# Working through a minibinder for a plastocyanin-like domain

The target is a plastocyanin-like domain-containing protein from Alphaproteobacteria.

Target sequence (possibly a single domain): MVAANAVDLSLETSLSAAKPLGLRDADITIPLRLGGDMNQYVWSLNGSTWPNPDVLMIKAGQRVVIDMTNHSMMSHPMHLHGHAFQVVAINGQTLNGAVRDTVLVPPMGGVRIAFDADNQGRWALHCHNLFHMMSGMMTEVRYAGVV

Starting binder: ESFFEQLLDDFEDEEGFEEDEEEMWKFAKGNGFSKDEIEVLKELYKNGRHKEFWFLLQIFLFKQFAKKYKGFLDDKTLKRIEKLAEAFFNAYN

Modelled complex:
Amino acid sequence: MVAANAVDLSLETSLSAAKPLGLRDADITIPLRLGGDMNQYVWSLNGSTWPNPDVLMIKAGQRVVIDMTNHSMMSHPMHLHGHAFQVVAINGQTLNGAVRDTVLVPPMGGVRIAFDADNQGRWALHCHNLFHMMSGMMTEVRYAGVV
Amino acid sequence: ESFFEQLLDDFEDEEGFEEDEEEMWKFAKGNGFSKDEIEVLKELYKNGRHKEFWFLLQIFLFKQFAKKYKGFLDDKTLKRIEKLAEAFFNAYN
């Protein structure tokens, strides 16, 4: 018998944004695979670890979707700097969810987030568990033309 | 705002952090903390001094970031790391 520590989707699905994003097709959908394990204690994004991440390139004006899939046995609270994002799917279930800057991605699960590329810069995207971040789970969201 | 300054804001805004002892051991094994740094962290955690544990962990994390991310640091960021390290040293003397 296995005791499961499943994320309670009913709480997240009950939340709604005070100001959701307008309806709009994604201009780009970027896969982000969360990886790692407790044994090596290396936590990765798209098979890469900071400081050599798989940089996520976007362009100003885009509706960006980041499709996070967690291929590890641990939850990862993923935090994006510079933007508020809307949670638009959890484990394949589409939501008109909360607007926030951090969302928990459950073990072996998925979360899709959407935001508008309206804040030119180079922005961190990382696991907010500082142990995971320091062990490689950080990447950059970079706007085209920013050096 | 530099990439590292973004992360420092996260550290400064954090209060109280639930720690998984298993995570601490695995982290220490993989991330370049010195033996002395690990021993101090372990002693604080074991003795229930969780605020001091968290404060010290942040200082050591800042130092590791400074080492790993030389190309992303400016002088302002380096001074901020040095001030945090000094504050820790003073708090424990």

All structures and binding effects here are predicted by computation, not measured.

## Mutant 1

What does L7Y do in the binder's first helix?

It is predicted to weaken binding. Tyrosine is bulkier and more polar than leucine, but neither design can be placed reliably on the target, so the cause is unclear.

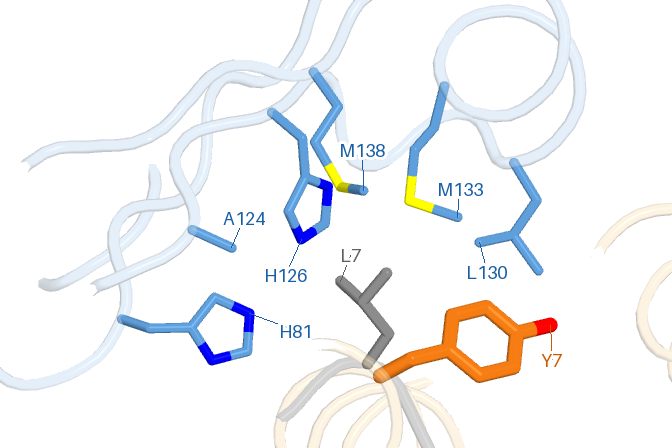
L7Y, with the old side chain gray, the new one orange, and target H81, A124, H126, L130, M133 and M138 blue. In every panel, a dashed line is a polar contact in that particular model; the text goes by what most predictions agree on, which may be fewer bonds.

## Mutant 2

How does K26Y, in helix 2, fare?

Predicted binding is about the same. The mutant does settle into a defined position, with Y26 against target M38 and Y41, but the change is not kept.

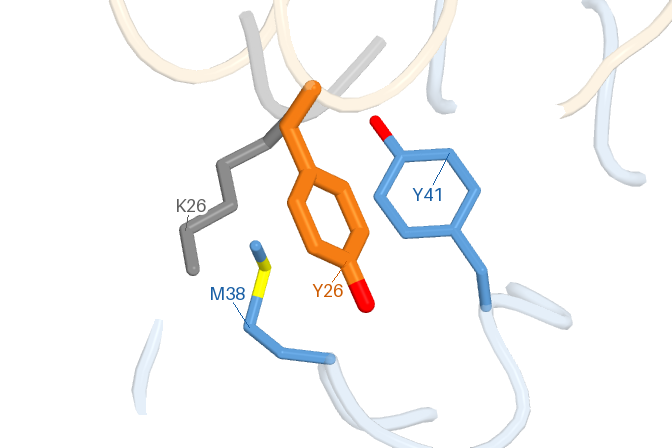
K26Y beside target M38 and Y41, with the old binder overlaid on the new pose.

## Mutant 3

What follows from F3L/E19K/N31L?

The mutant underperforms in silico. It removes a ring from helix 1, reverses a loop charge and makes helix 2 more hydrophobic. Without a reliable complex, none of these can be singled out.

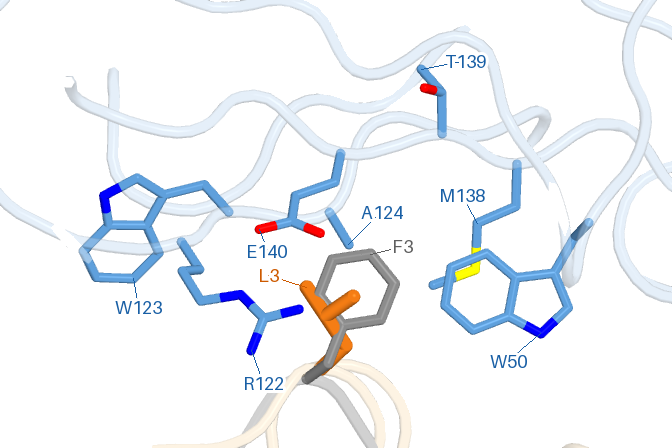
F3L with target W50, R122, W123, A124, M138, T139 and E140.

## Mutant 4

What if N31K puts a positive charge on helix 2?

Predicted binding is weaker, and there are no dependable contacts to explain why.

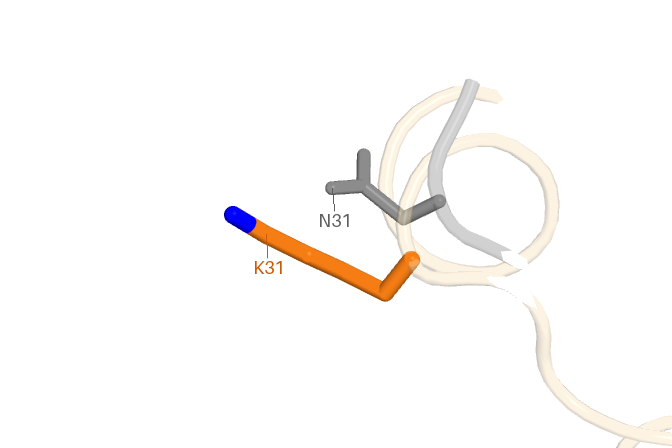
N31K, with the old binder overlaid on the new pose and no target residue nearby.

## Mutant 5

How does F65I affect the design?

Trading this helix 4 ring for a branched side chain leaves predicted binding essentially unchanged. Placement remains uncertain, and the start is still the best design so far.

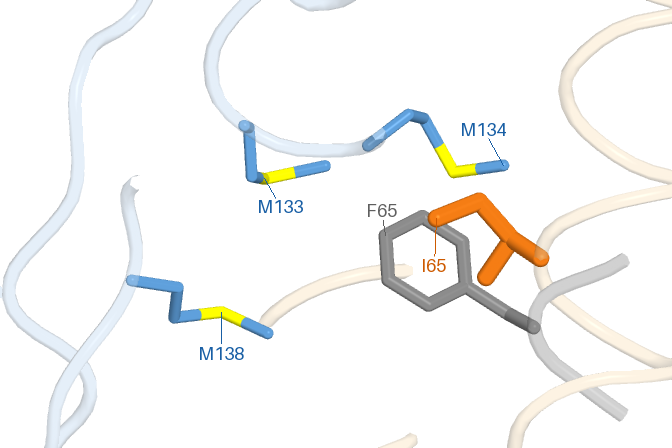
F65I with target M133, M134 and M138.

## Mutant 6

What happens when F4Y adds a hydroxyl to helix 1?

The change is predicted to strengthen binding and is kept. The binder now takes a defined position, yet Y4 makes no lasting contact with the target, so the benefit may be indirect.

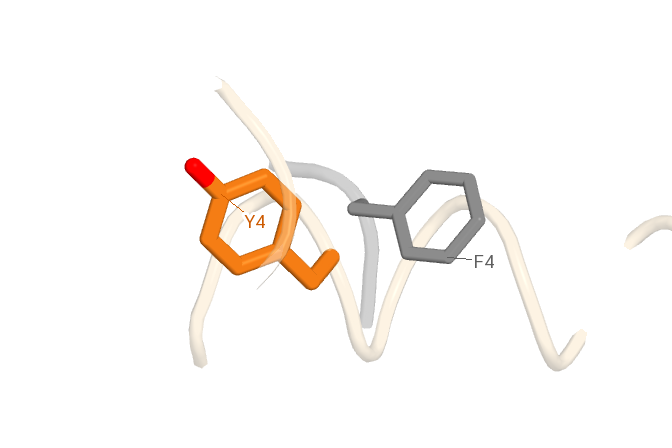
F4Y, with no target residue close enough to show.

## Mutant 7

What does L61F do in helix 4?

It outperforms the best design so far in silico and is carried forward. L61 lay against target F131, whereas F61 meets target M134. Binder F11 also gains M134, binder W54 reaches target L130, and binder F65 trades M134 for target P51. Aromatic rings pair well with methionine, and the larger side chain may seat this hydrophobic face better.

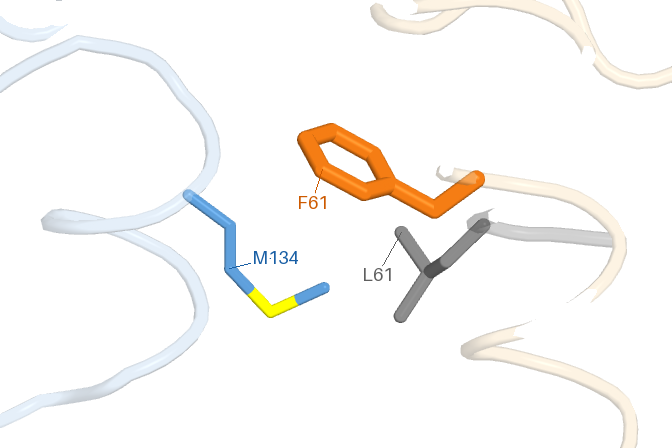
L61F beside target M134, with the old binder overlaid on the new pose.

## Mutant 8

How does K26W compare?

This mutant is expected to be a weaker binder. W26 keeps the lysine's contacts with target M38 and Y41 and adds N39. Binder G16 and F17 gain target L130, while binder W54 loses it. The contacts do not explain the decline, but neither ring tried at position 26 improves on lysine.

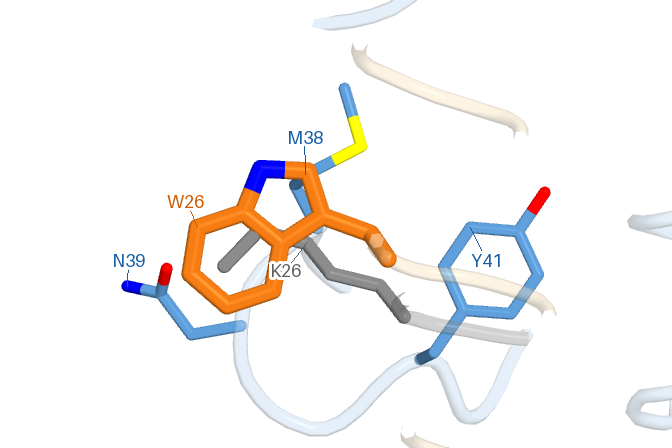
K26W with target M38, N39 and Y41.

## Mutant 9

What comes of F11W/F27W/F72L?

Predicted binding is far weaker, and the binder loses its defined position. Previously, F11 touched target M133 and M134, F27 nestled among target Y41, F131 and M134, and F72 met target W50. The tryptophans may overcrowd snug sites, though the three changes cannot be separated.

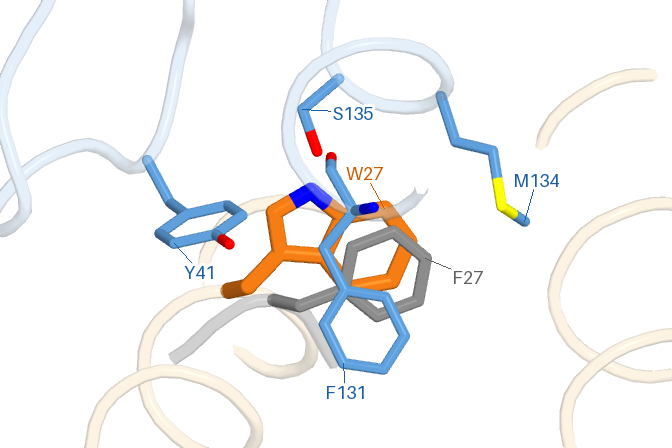
F27W overlaid on the earlier pose, with target Y41, F131, M134 and S135.

## Mutant 10

What is the effect of M24F in helix 2?

It is predicted to weaken binding. Both side chains touch target F131, but binder L57 now loses that residue, while helix 1 picks up contacts elsewhere. A rigid ring may share the space around F131 less readily than methionine.

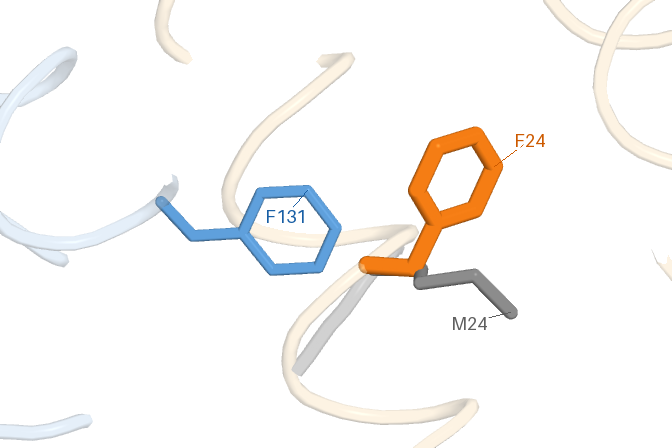
M24F beside target F131.

## Mutant 11

How does F3E/L7V/F72Y perform?

It underperforms in silico, and the binder shifts. F3 covered target W123, A124 and E140; E3 instead leans on target R122 and hydrogen-bonds to its backbone. V7 keeps target M138 but loses W50, which binder Y72 still touches. Binder D10 loses hydrogen bonds to target H81 and H126, although binder D9 gains one to H79. Reduced hydrophobic coverage by helix 1 is one plausible cause.

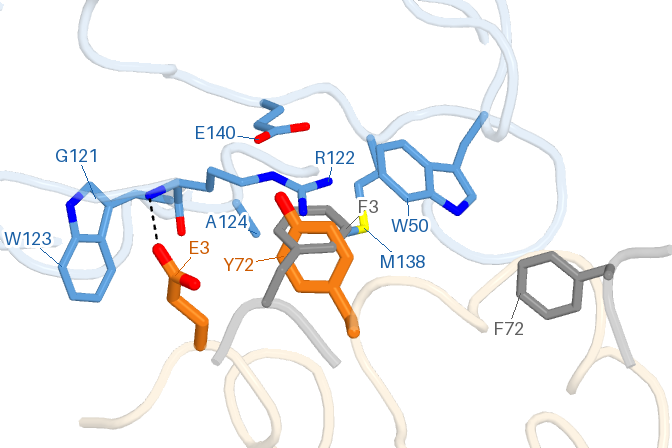
F3E and F72Y with target W50, G121, R122, W123, A124, M138 and E140.

## Mutant 12

What if Y69F removes a hydroxyl from a binder loop?

Predicted binding is weaker. The ring moves from target P51 to W50. Despite some new packing elsewhere, binder E23 loses its hydrogen bond to target N129, and binder K26 leaves target M38. The hydroxyl may help orient the ring and, indirectly, the binder.

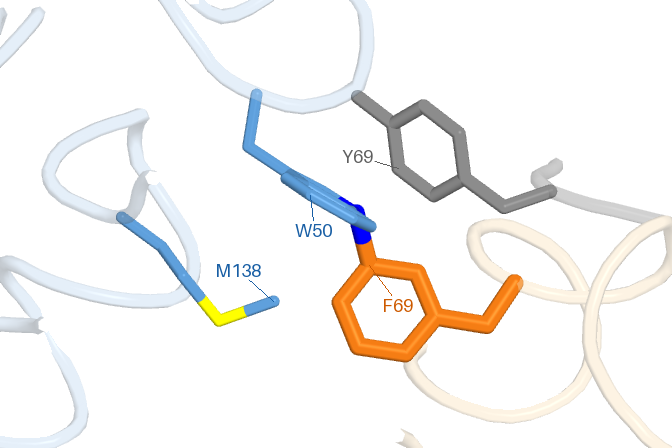
Y69F with target W50 and M138, the old binder overlaid on the new pose.

## Mutant 13

What does F3T do by itself?

It is predicted to weaken binding greatly. Without the ring that rested on target W123, A124 and E140, no reliable complex emerges. Small, polar threonine probably cannot anchor this end of helix 1, a reading consistent with the mutants containing F3L and F3E.

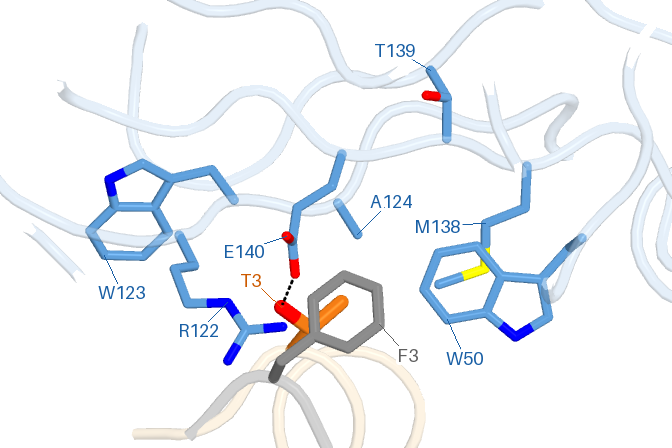
F3T with target W50, R122, W123, A124, M138, T139 and E140.

## Mutant 14

Where does Y45F/F72L/F89A lead?

The result is expected to be a weaker binder. Binder positions 45 and 89, in helices 3 and 5, have no persistent target contact before or after. Position 72 moves from target W50 to P51, and binder E23 loses its bond to target N129. Lost ring-to-ring packing could be responsible, but so could altered packing within the binder.

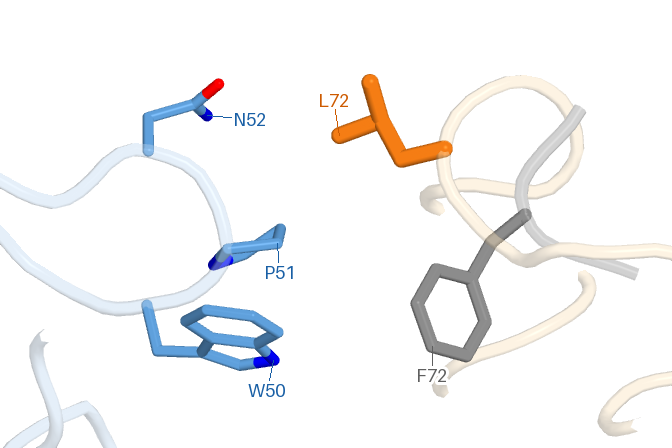
F72L with target W50, P51 and N52.

## Mutant 15

What happens with E14H/M24S/G30H?

Predicted binding is stronger, and all three changes are kept. In helix 2, G30 only grazed target Q40, whereas H30 hydrogen-bonds to its backbone and rests on target Y41. S24 merely brushes target F131, where M24 packed, and loop position 14 still has no lasting contact. Among other rearrangements, binder D10 gains target H79 and H128. H30 is a plausible contributor, offering both a ring and a hydrogen-bond donor, but no mutant isolates it.

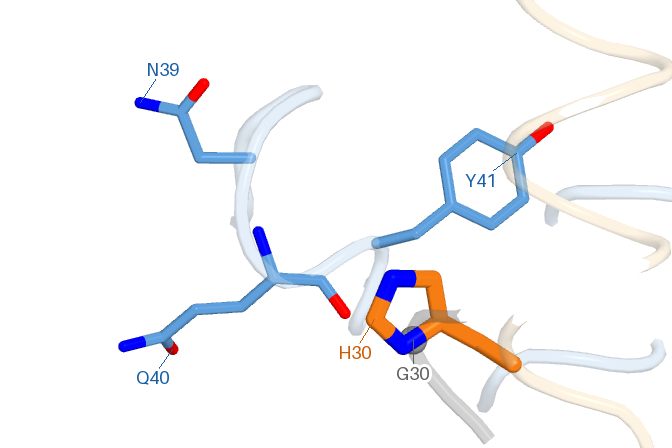
G30H with target N39, Q40 and Y41.

## Mutant 16

What does the charge reversal E23K do in helix 2?

It underperforms in silico by a wide margin, leaving no dependable placement. E23 sat among target M38, Y41, M74 and H132, hydrogen-bonding to Y41, N129 and H132. Lysine's charged amine cannot accept hydrogen bonds as a carboxylate does, so this network probably collapses.

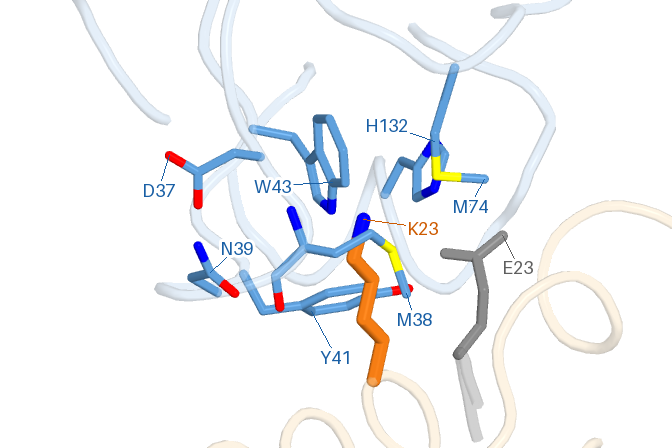
E23K overlaid on the earlier pose, with target D37, M38, N39, Y41, W43, M74 and H132.

## Mutant 17

How does G16F, in the loop after helix 1, fare?

It is predicted to strengthen binding and is kept. G16 made a backbone hydrogen bond with target L130; F16 lays its ring against target L130 and F131, probably burying more hydrophobic surface. The binder shifts, bringing its L7 onto target H126 and its H14 onto target H128 and L130, while its D10 gives up bonds to H81 and H126.

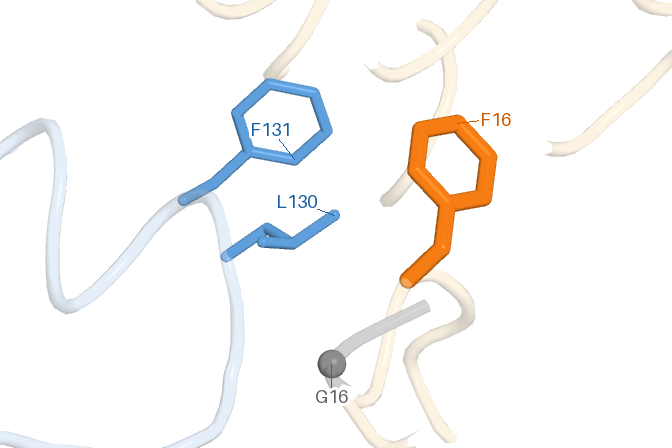
G16F with target L130 and F131, the old binder overlaid on the new pose.

## What the target wants

The best design overall carries F4Y/E14H/G16F/M24S/G30H/L61F, and its predicted binding is far stronger than that of the start.

Final binder: ESFYEQLLDDFEDHEFFEEDEEESWKFAKHNGFSKDEIEVLKELYKNGRHKEFWFLLQIFFFKQFAKKYKGFLDDKTLKRIEKLAEAFFNAYN

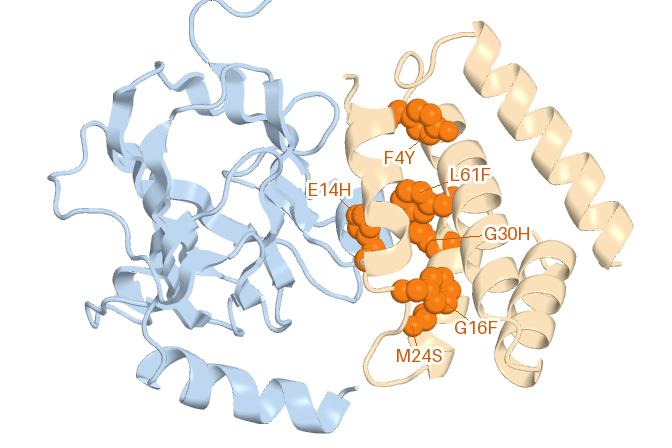
The final complex, with the target pale blue, the binder pale orange and the changed side chains as orange spheres.

The predictions favor hydrophobic cover over target L130, F131, M133, M134 and M138, supplied by binder L7, F11, F16, F27, L57, F61 and F65. Single changes support phenylalanine at 16 and 61. They also support binder F3, beside target W123, and binder Y69, which ends up against target W50 and P51 and hydrogen-bonded to the M134 backbone. Binder Y4 seems to help indirectly. Evidence for binder H30 on target Y41, and binder F72 on target W50, comes only from combined changes.

The target's histidines appear to favor acidic partners. Binder D10 bonds to target H79 and H128. Target N129 and H132 pair with binder E23 before the last shift and with binder E18 afterward, suggesting that this site wants a carboxylate.

The predictions argue against a small polar residue at binder position 3, lysine at 23 and phenylalanine at 69. They also discourage adding bulk indiscriminately, since tyrosine at 7, phenylalanine at 24 and tryptophan at 26 each weaken predicted binding.